Notes on a nanobody against an HNH nuclease domain-containing protein

The target in this talk was an HNH nuclease domain-containing protein from Flammeovirga, and the binder was a nanobody. Every structure and every outcome here was computed; nothing was measured in an assay. Residues are numbered sequentially along each chain as shown.

Target sequence: MNKQQQDIAWNKLKPLGKKDPFLWRQDQCGAAIYRYSYGKTTAFGWEVDHIYPKGLQGNITKKAVNGINNSYNLIAMHWKNNKSKSINYPSFNSAVTYDSKKRANVNSNKNFTVNILVQVILRLIFGI
Starting nanobody: QVQLVETGGGLVQTGGSLRLSCKASGRTDSIFYVGWFRQAPGKERDFVAKIVWILGTTTYADSVKGRFTISRDNASNMVYLLMNNLKPEDTAVYYCAASASIFGSASDERYVAYWGQGTQVTVSS

Structure prediction before any mutation:
């Protein structure tokens, strides 16, 4: 993913507590991610996730701007949570979440569902 | 980046009407919400109204429901706030705001990514 796509994905997330939102965010599962750990499989490493998974793109019936990489389909996610999500949509299980007492991501296994407004937008854009 | 420019502020008598405009430019394909906040002198900035950029769904603060209407024209990248039946309590600097965030309360300014410079609305008795 290019820098612009990384910025789009990053800016969808809430800040990690009171920390600098340019450097620290929480993904949907609550995992902490660090801005400069993009593409790294480290403690705070993250990737650009396709909210509607790339593996399900055969179900798409409408052409969207930039296809599966449409800006509304991009979000930053901890690499372990992204691996756990796999091709599951609209619900998936977490792998890690942030523990503020330990100041670290710890193992987790909770179910999460894509925001309903995002689901509506993606149905409209992709024809799914 | 997204730039927001407000216009349409001014002086109006109690019971009057005013329409604010906000022009969005830049990377508008990444915006999730656009809306308005206001700040009266000596007070915190308060939520007024928002619209989901692509869907057009609206939300209003209780203090403005039935009097204010938010709308959008995505072809021109414009967001409007029509303010009817204005009261002295509506006197404030009004800010256009945009958020890319899908988390948190839409009325929570911590999730606003882009602010306009503001436009003054003054409602005289």
């Amino acid at each position: 993913m290019n820098k612009q796509q990384q910025d789009i994905a990053w800016n969808k997330l809430k800040p990690l507590g009171k920390k600098d939102p340019f450097l620290w965010r929480q993904d949907q599962c609550g995992a902490a991610i660090y801005r400069y750990s993009y593409g790294k499989t480290t403690a705070f490493g993250w990737e650009v996730d396709h909210i509607y998974p790339k593996g399900l793109q055969g179900n798409i019936t409408k052409k969207a701007v930039n296809g599966i990489n449409n800006s509304y389909n991009l979000i930053a996610m901890h690499w372990k949570n992204n691996k756990s999500k796999s091709i599951n949509y609209p619900s998936f299980n977490s792998a890690v979440t942030y523990d503020s007492k330990k100041r670290a991501n710890v193992n987790s296994n909770k179910n999460f569902t894509v925001n309903i407004l995002v689901q509506v937008i993606l149905r409209l854009i992709f024809g799914i | 980046q997204v730039q927001l420019v407000e216009t349409g502020g001014g002086l109006v008598q109690t019971g009057g009407s005013l329409r604010l405009s906000c022009k969005a430019s830049g990377r508008t394909d990444s915006i999730f919400y656009v809306g308005w906040f206001r700040q009266a002198p000596g007070k915190e900035r308060d939520f007024v109204a928002k619209i989901v950029w692509i869907l057009g769904t609206t939300t209003y603060a209780d203090s403005v429901k039935g009097r204010f209407t938010i709308s959008r024209d995505n072809a021109s990248n414009m967001v409007y706030l029509l303010m009817n039946n204005l009261k002295p309590e509506d006197t404030a600097v009004y800010y256009c705001a945009a958020s890319a965030s899908i988390f948190g309360s839409a009325s929570d300014e911590r999730y606003v990514a882009y602010w306009g410079q503001g436009t003054q609305v003054t409602v005289s008795s």

The first design carried F32Y. F32 sat in CDR1 of the binder, where its ring packed on L117 and I121, two nonpolar residues on a helix of the target. What F32Y did to predicted binding, relative to the starting design, was improve it, so Y32 was carried forward. The new tyrosine kept I121, gave up L117, and reached the target's K12, Y72 and V118. Nearby, the binder's R27 gained a hydrogen bond to S71, while D29 lost its own backbone bond there. A likely reason is that tyrosine keeps the aromatic ring and adds a polar hydroxyl, which suits a patch of mixed character.

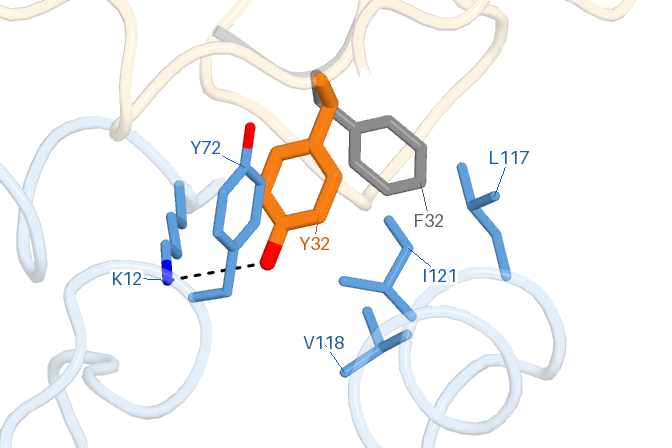
Close-up of F32Y, with the old side chain in gray, the new one in orange and target residues K12, Y72, L117, V118 and I121 in blue. In every panel, a dashed line is a polar contact in that particular model; the text counts only contacts that most of the models share.

Next came F103Y, in CDR3. F103 lay against K12 and L13 of the target, where a helix runs into a loop. Looking at F103Y, the predicted verdict on binding was neutral, and the best design so far kept its phenylalanine. Y103 held on to L13 and exchanged K12 for Q28. One aromatic ring had replaced another of nearly the same size, which probably explains why so little changed.

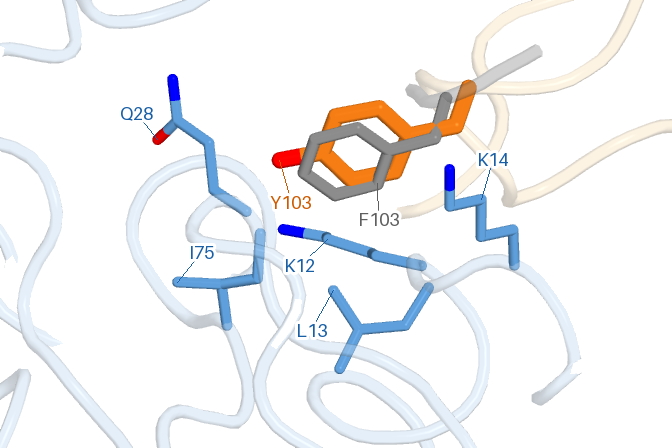
Close-up of F103Y, with target residues K12, L13, K14, Q28 and I75.

The third design carried I102P, one position earlier in the same loop. I102 packed on V118, on the target's helix. In the I102P design, the binder's hold on the target was predicted to be stronger, and P102 joined Y32 in the best design so far. Yet P102 touched the same V118. Around it, F103 picked up N115 but let go of L13, R27 lost its bond to S71, and Y111 lost P15. The contacts don't account for the gain; perhaps the stiffness of proline helped hold the loop in a suitable shape.

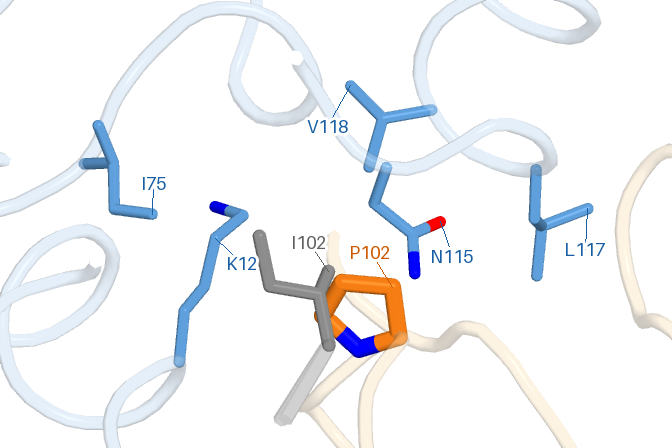
Close-up of I102P, with target residues K12, I75, N115, L117 and V118.

Then two mutations in CDR1 arrived together, D29Y/Y32I. D29 had only grazed S71 and Y72 of the target, whereas Y32 was packed among K12, Y72, L117, V118 and I121. D29Y/Y32I was predicted to weaken binding, and by a large margin, so neither change was kept. Y29 was busy enough: it hydrogen-bonded to Q4, and it packed on S71 and bonded to it through its backbone. But I32 retained only Y72. The loss of the broad aromatic ring at 32 may have cost more than Y29 returned, though this pair can't tell us how the blame divides.

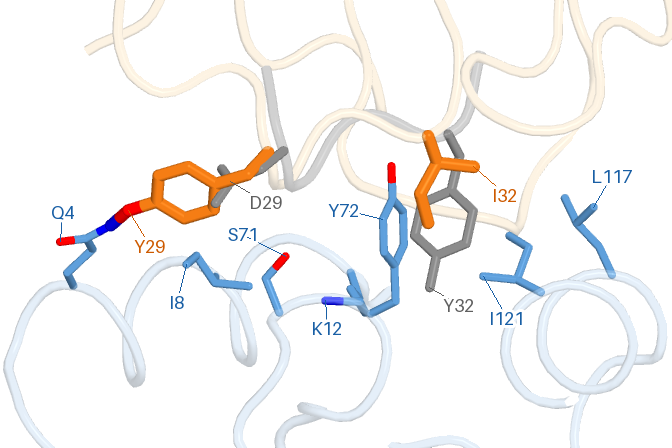
Close-up of D29Y/Y32I, with target residues Q4, I8, K12, S71, Y72, L117 and I121.

Back in CDR3, the next design carried A100Q. A100 was a small side chain that hardly met N11 and K12 on the target's first helix. This binder was predicted to match the best design so far in binding the target, and the alanine stayed. Q100 did pack on N11 and hydrogen-bond to it. R110 also gained contact with P15 and a bond to the backbone of G17, while I54 lost I121. One possible reading is that fixing a flexible, polar side chain in place cost about as much as its new bond gave back.

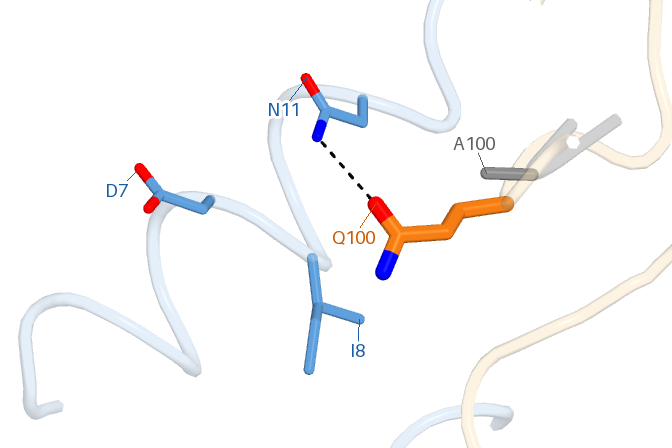
Close-up of A100Q, with target residues D7, I8 and N11.

The same A100Q then returned with a partner, as V52L/A100Q. V52, in CDR2, came close to L117 without really settling on it, and A100 was as before. For V52L/A100Q, the strength of binding was predicted to grow, and both mutations were carried forward. L52 now packed on L117, and Q100 touched I8 as well as bonding to N11. R27 regained its bond to S71, although Y32 gave up K12 and I121. Since A100Q alone had made no real difference, the longer leucine probably mattered, either by itself or in combination; V52L was never tried alone.

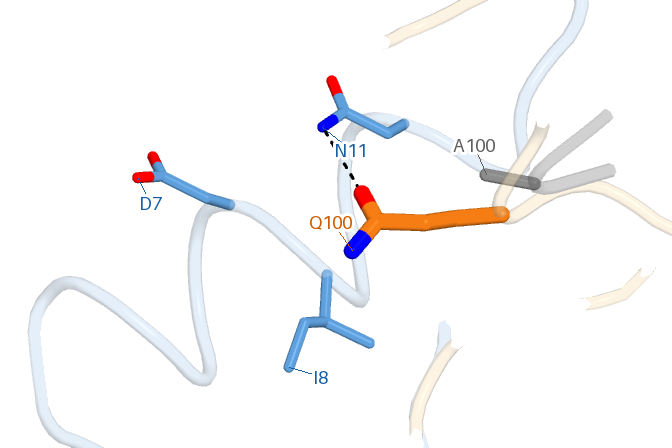
Close-up of A100Q from the V52L/A100Q design, with target residues D7, I8 and N11.

Position 52 was then changed again, with L52I. L52 was the leucine resting on L117. What L52I did to predicted binding, relative to the best design so far, was reduce it, and leucine stayed. I52 scarcely met L117. Elsewhere, Y32 gained I121 just as L55 lost it. Isoleucine is as greasy as leucine, but it branches closer to the backbone, so it likely fell short of its partner.

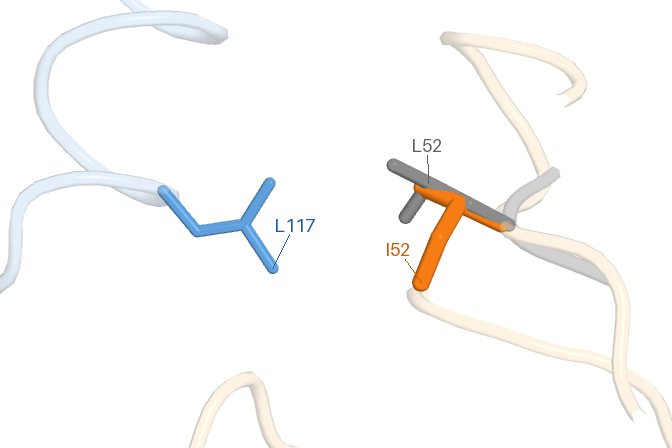
Close-up of L52I, with target residue L117.

R110Y came next, toward the end of CDR3. R110 packed on P15 and used its side chain to hydrogen-bond to the backbone of G17, both in a loop of the target. Looking at R110Y, the predicted verdict on binding was unfavorable, and the arginine remained. Y110 still packed on P15, but the bond to G17 was gone, and neighboring Y111 moved from P15 to L13. The missing polar bond is the likeliest cause, since the packing at 110 itself survived.

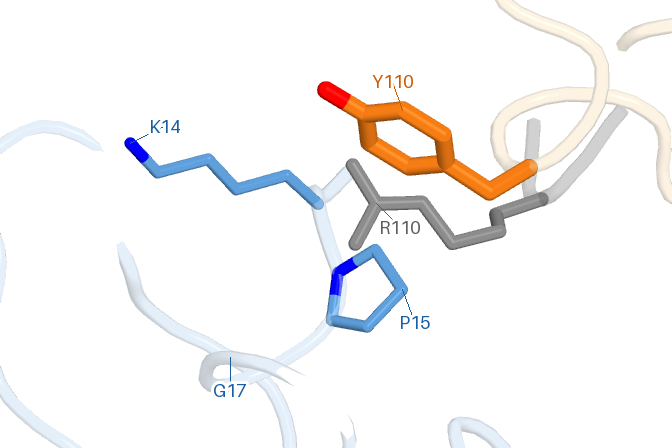
Close-up of R110Y, with target residues K14, P15 and G17.

The following design carried S101G. S101, in the middle of the CDR3 contact, packed on K12 and hydrogen-bonded through its side chain to that residue's backbone. In the S101G design, the binder's hold on the target was predicted to be weaker, and serine was retained. G101 merely brushed N11 and K12. Glycine has no side chain with which to make the bond, and that is probably what was missed.

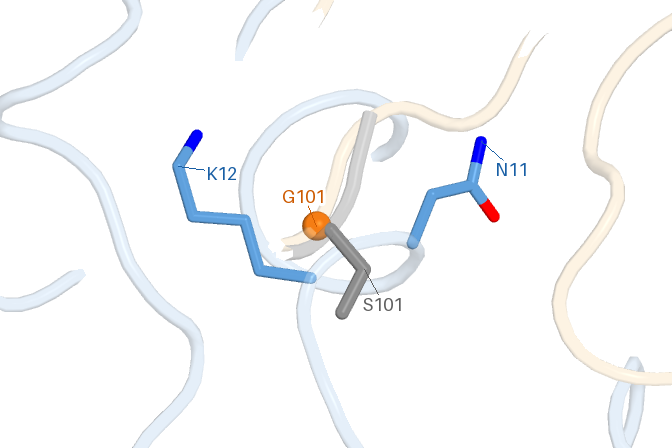
Close-up of S101G, with target residues N11 and K12.

In CDR1, S30Y replaced a small residue with a large one. S30 packed on I8, on the target's first helix. S30Y was predicted to weaken binding severely, and the best design so far was left alone. Y30 kept I8 and even added S71. Around it, though, Q1 lost Q4, R27 lost its bond to S71, and Q100 lost I8. The bulk of tyrosine may have been too much for a snug spot, disturbing its neighbors.

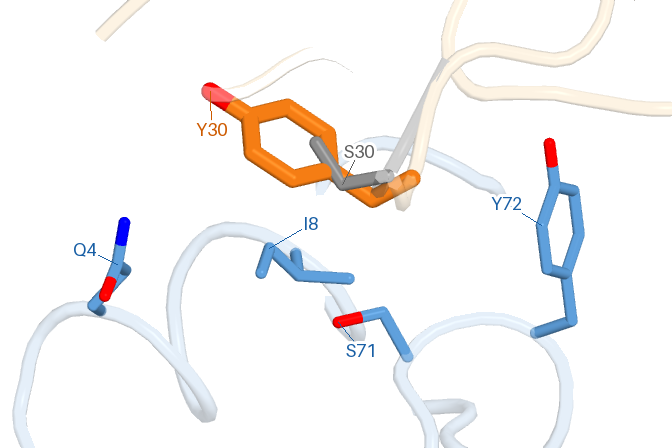
Close-up of S30Y, with target residues Q4, I8, S71 and Y72.

Two positions along was Y32D. By now Y32 packed on Y72 and L117. The binder carrying Y32D was predicted to fall far behind the best design so far in binding the target, so tyrosine stayed. D32 made no steady contact with the target at all, and L52 lost its hold on L117 too. A short, charged side chain offers little to a nonpolar residue such as L117 and can't replace the surface of an aromatic ring.

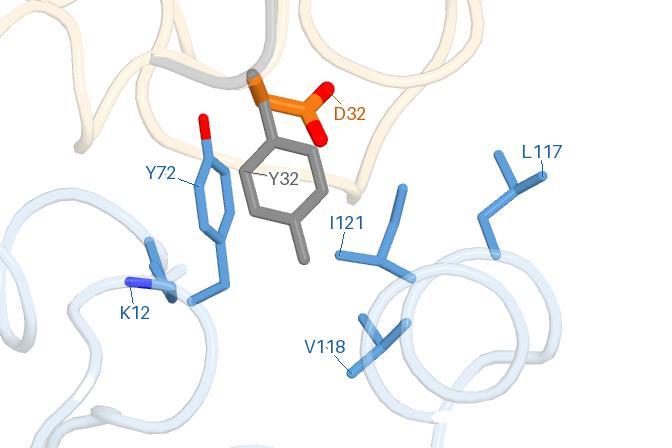
Close-up of Y32D, with target residues K12, Y72, L117, V118 and I121.

Y111H took us back to CDR3. Y111 packed on K14 and P15, in the target's loop. For Y111H, the strength of binding was predicted to shrink, and the mutation was dropped. H111 kept K14 but lost P15. Histidine's ring is smaller and more polar than tyrosine's, so it probably covered less of this surface.

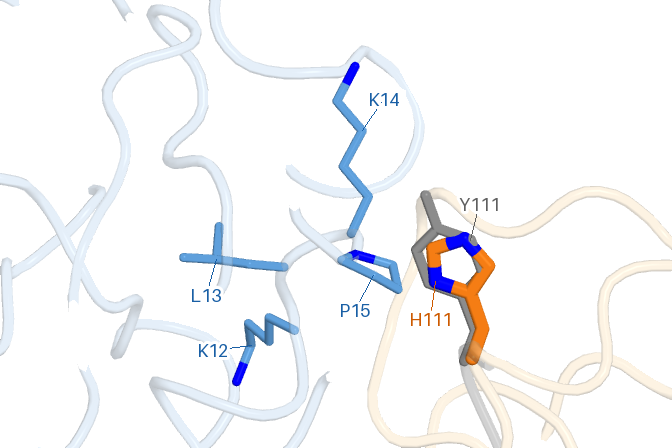
Close-up of Y111H, with target residues K12, L13, K14 and P15.

Then there was I31G, in CDR1. I31 met the target through its backbone, which hydrogen-bonded to Y72. What I31G did to predicted binding, relative to the best design so far, was reduce it drastically, and isoleucine stayed. Curiously, G31 made the same backbone bond. The losses lay elsewhere: Q1 from Q4, R27 from S71, and L55 from I121. The direct contact doesn't explain the drop; glycine's flexibility may have loosened the loop.

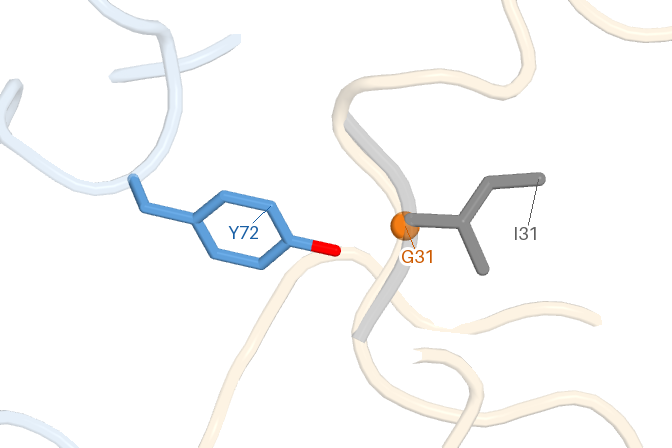
Close-up of I31G, with target residue Y72.

Position 101 was revisited with S101W. The serine, again, packed on K12 and bonded to its backbone. Looking at S101W, the predicted verdict on binding was strongly unfavorable, and serine held its place. W101 spread over K12, I51, I75 and V118, but the bond to K12 was gone, and both S30 and Q100 lost I8. As with glycine, the serine's bond was lost, and here the great bulk of tryptophan may have pushed other contacts away.

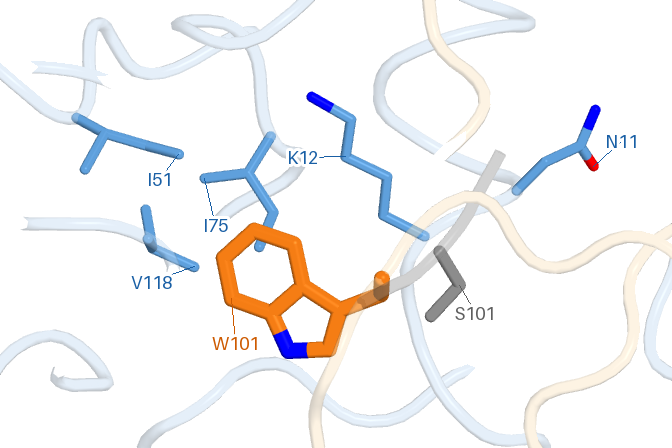
Close-up of S101W, with target residues N11, K12, I51, I75 and V118.

Position 30 also had a second look, with S30A. S30 still packed on I8. In the S30A design, the binder's hold on the target was predicted to be weaker, and the serine was kept. A30 touched I8 and S71, much as the tyrosine had. D29 gained a hydrogen bond to S71 while R27 lost its own. That R27 bond vanished with both replacements at 30, which may be part of the story, but the contacts give no firm answer.

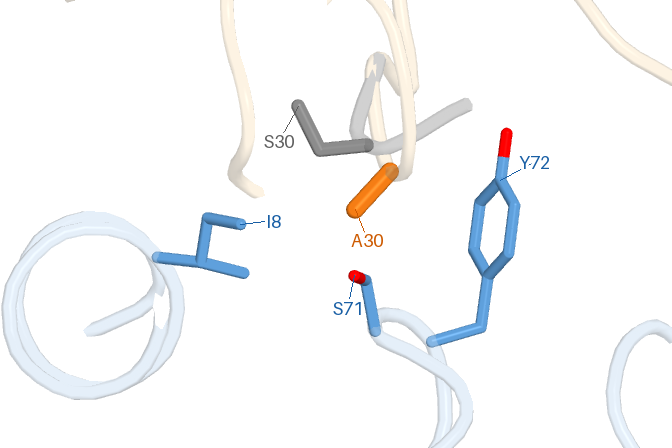
Close-up of S30A, with target residues I8, S71 and Y72.

I54M, in CDR2, exchanged one nonpolar side chain for another. I54 packed on Y72 and I121 of the target. I54M was predicted to have essentially no effect on binding, and isoleucine remained. M54 kept both contacts and added I125, farther along the helix. The greasy character was preserved, which probably explains the similar result.

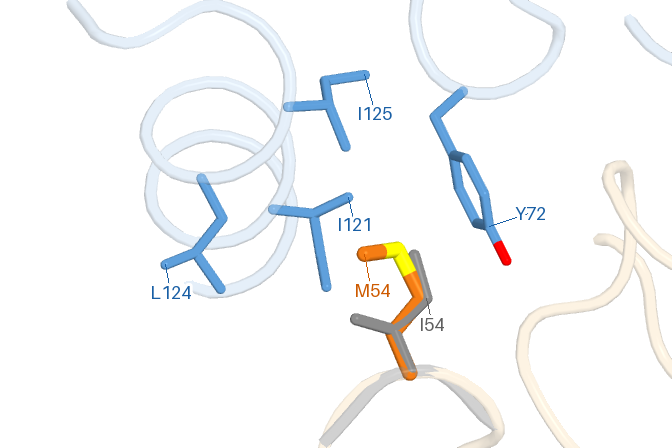
Close-up of I54M, with target residues Y72, I121, L124 and I125.

That left the V52L/A100Q design as the overall best, carrying F32Y, V52L, A100Q and I102P together. It was predicted to bind far better than the starting nanobody.

Final nanobody: QVQLVETGGGLVQTGGSLRLSCKASGRTDSIYYVGWFRQAPGKERDFVAKILWILGTTTYADSVKGRFTISRDNASNMVYLLMNNLKPEDTAVYYCAASQSPFGSASDERYVAYWGQGTQVTVSS

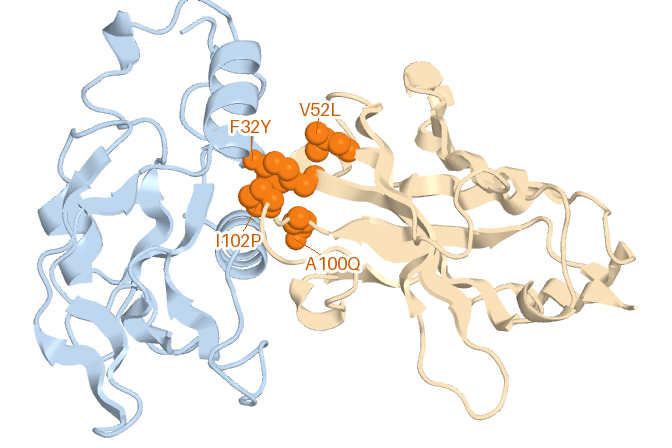
The whole final complex, with the target in pale blue, the binder in pale orange and the side chains that differ from the start as orange spheres.

So what does this target want from a binder? Along its helix at L117 and I121, the predictions favor tyrosine at 32, ahead of phenylalanine and far ahead of aspartate; isoleucine did badly there too, but only alongside D29Y. They favor leucine over isoleucine at 52, and a nonpolar residue at 54, where isoleucine and methionine were equivalent. Around K12, they favor serine at 101, small but able to hydrogen-bond, and proline at 102. An aromatic ring serves at 103, whether phenylalanine or tyrosine. Glutamine at 100 is compatible with the best design, but it showed no clear benefit alone. By the loop from K14 to G17, the predictions favor arginine at 110 for its polar bond and tyrosine at 111 for its broad ring. In CDR1, they favor keeping serine at 30 and isoleucine at 31. What to avoid is bulk at 30 and 101, charge at 32, and glycine at 31 and 101. And new contacts alone are a poor guide: Y30 and W101 both gained some, and both were predicted to bind far worse.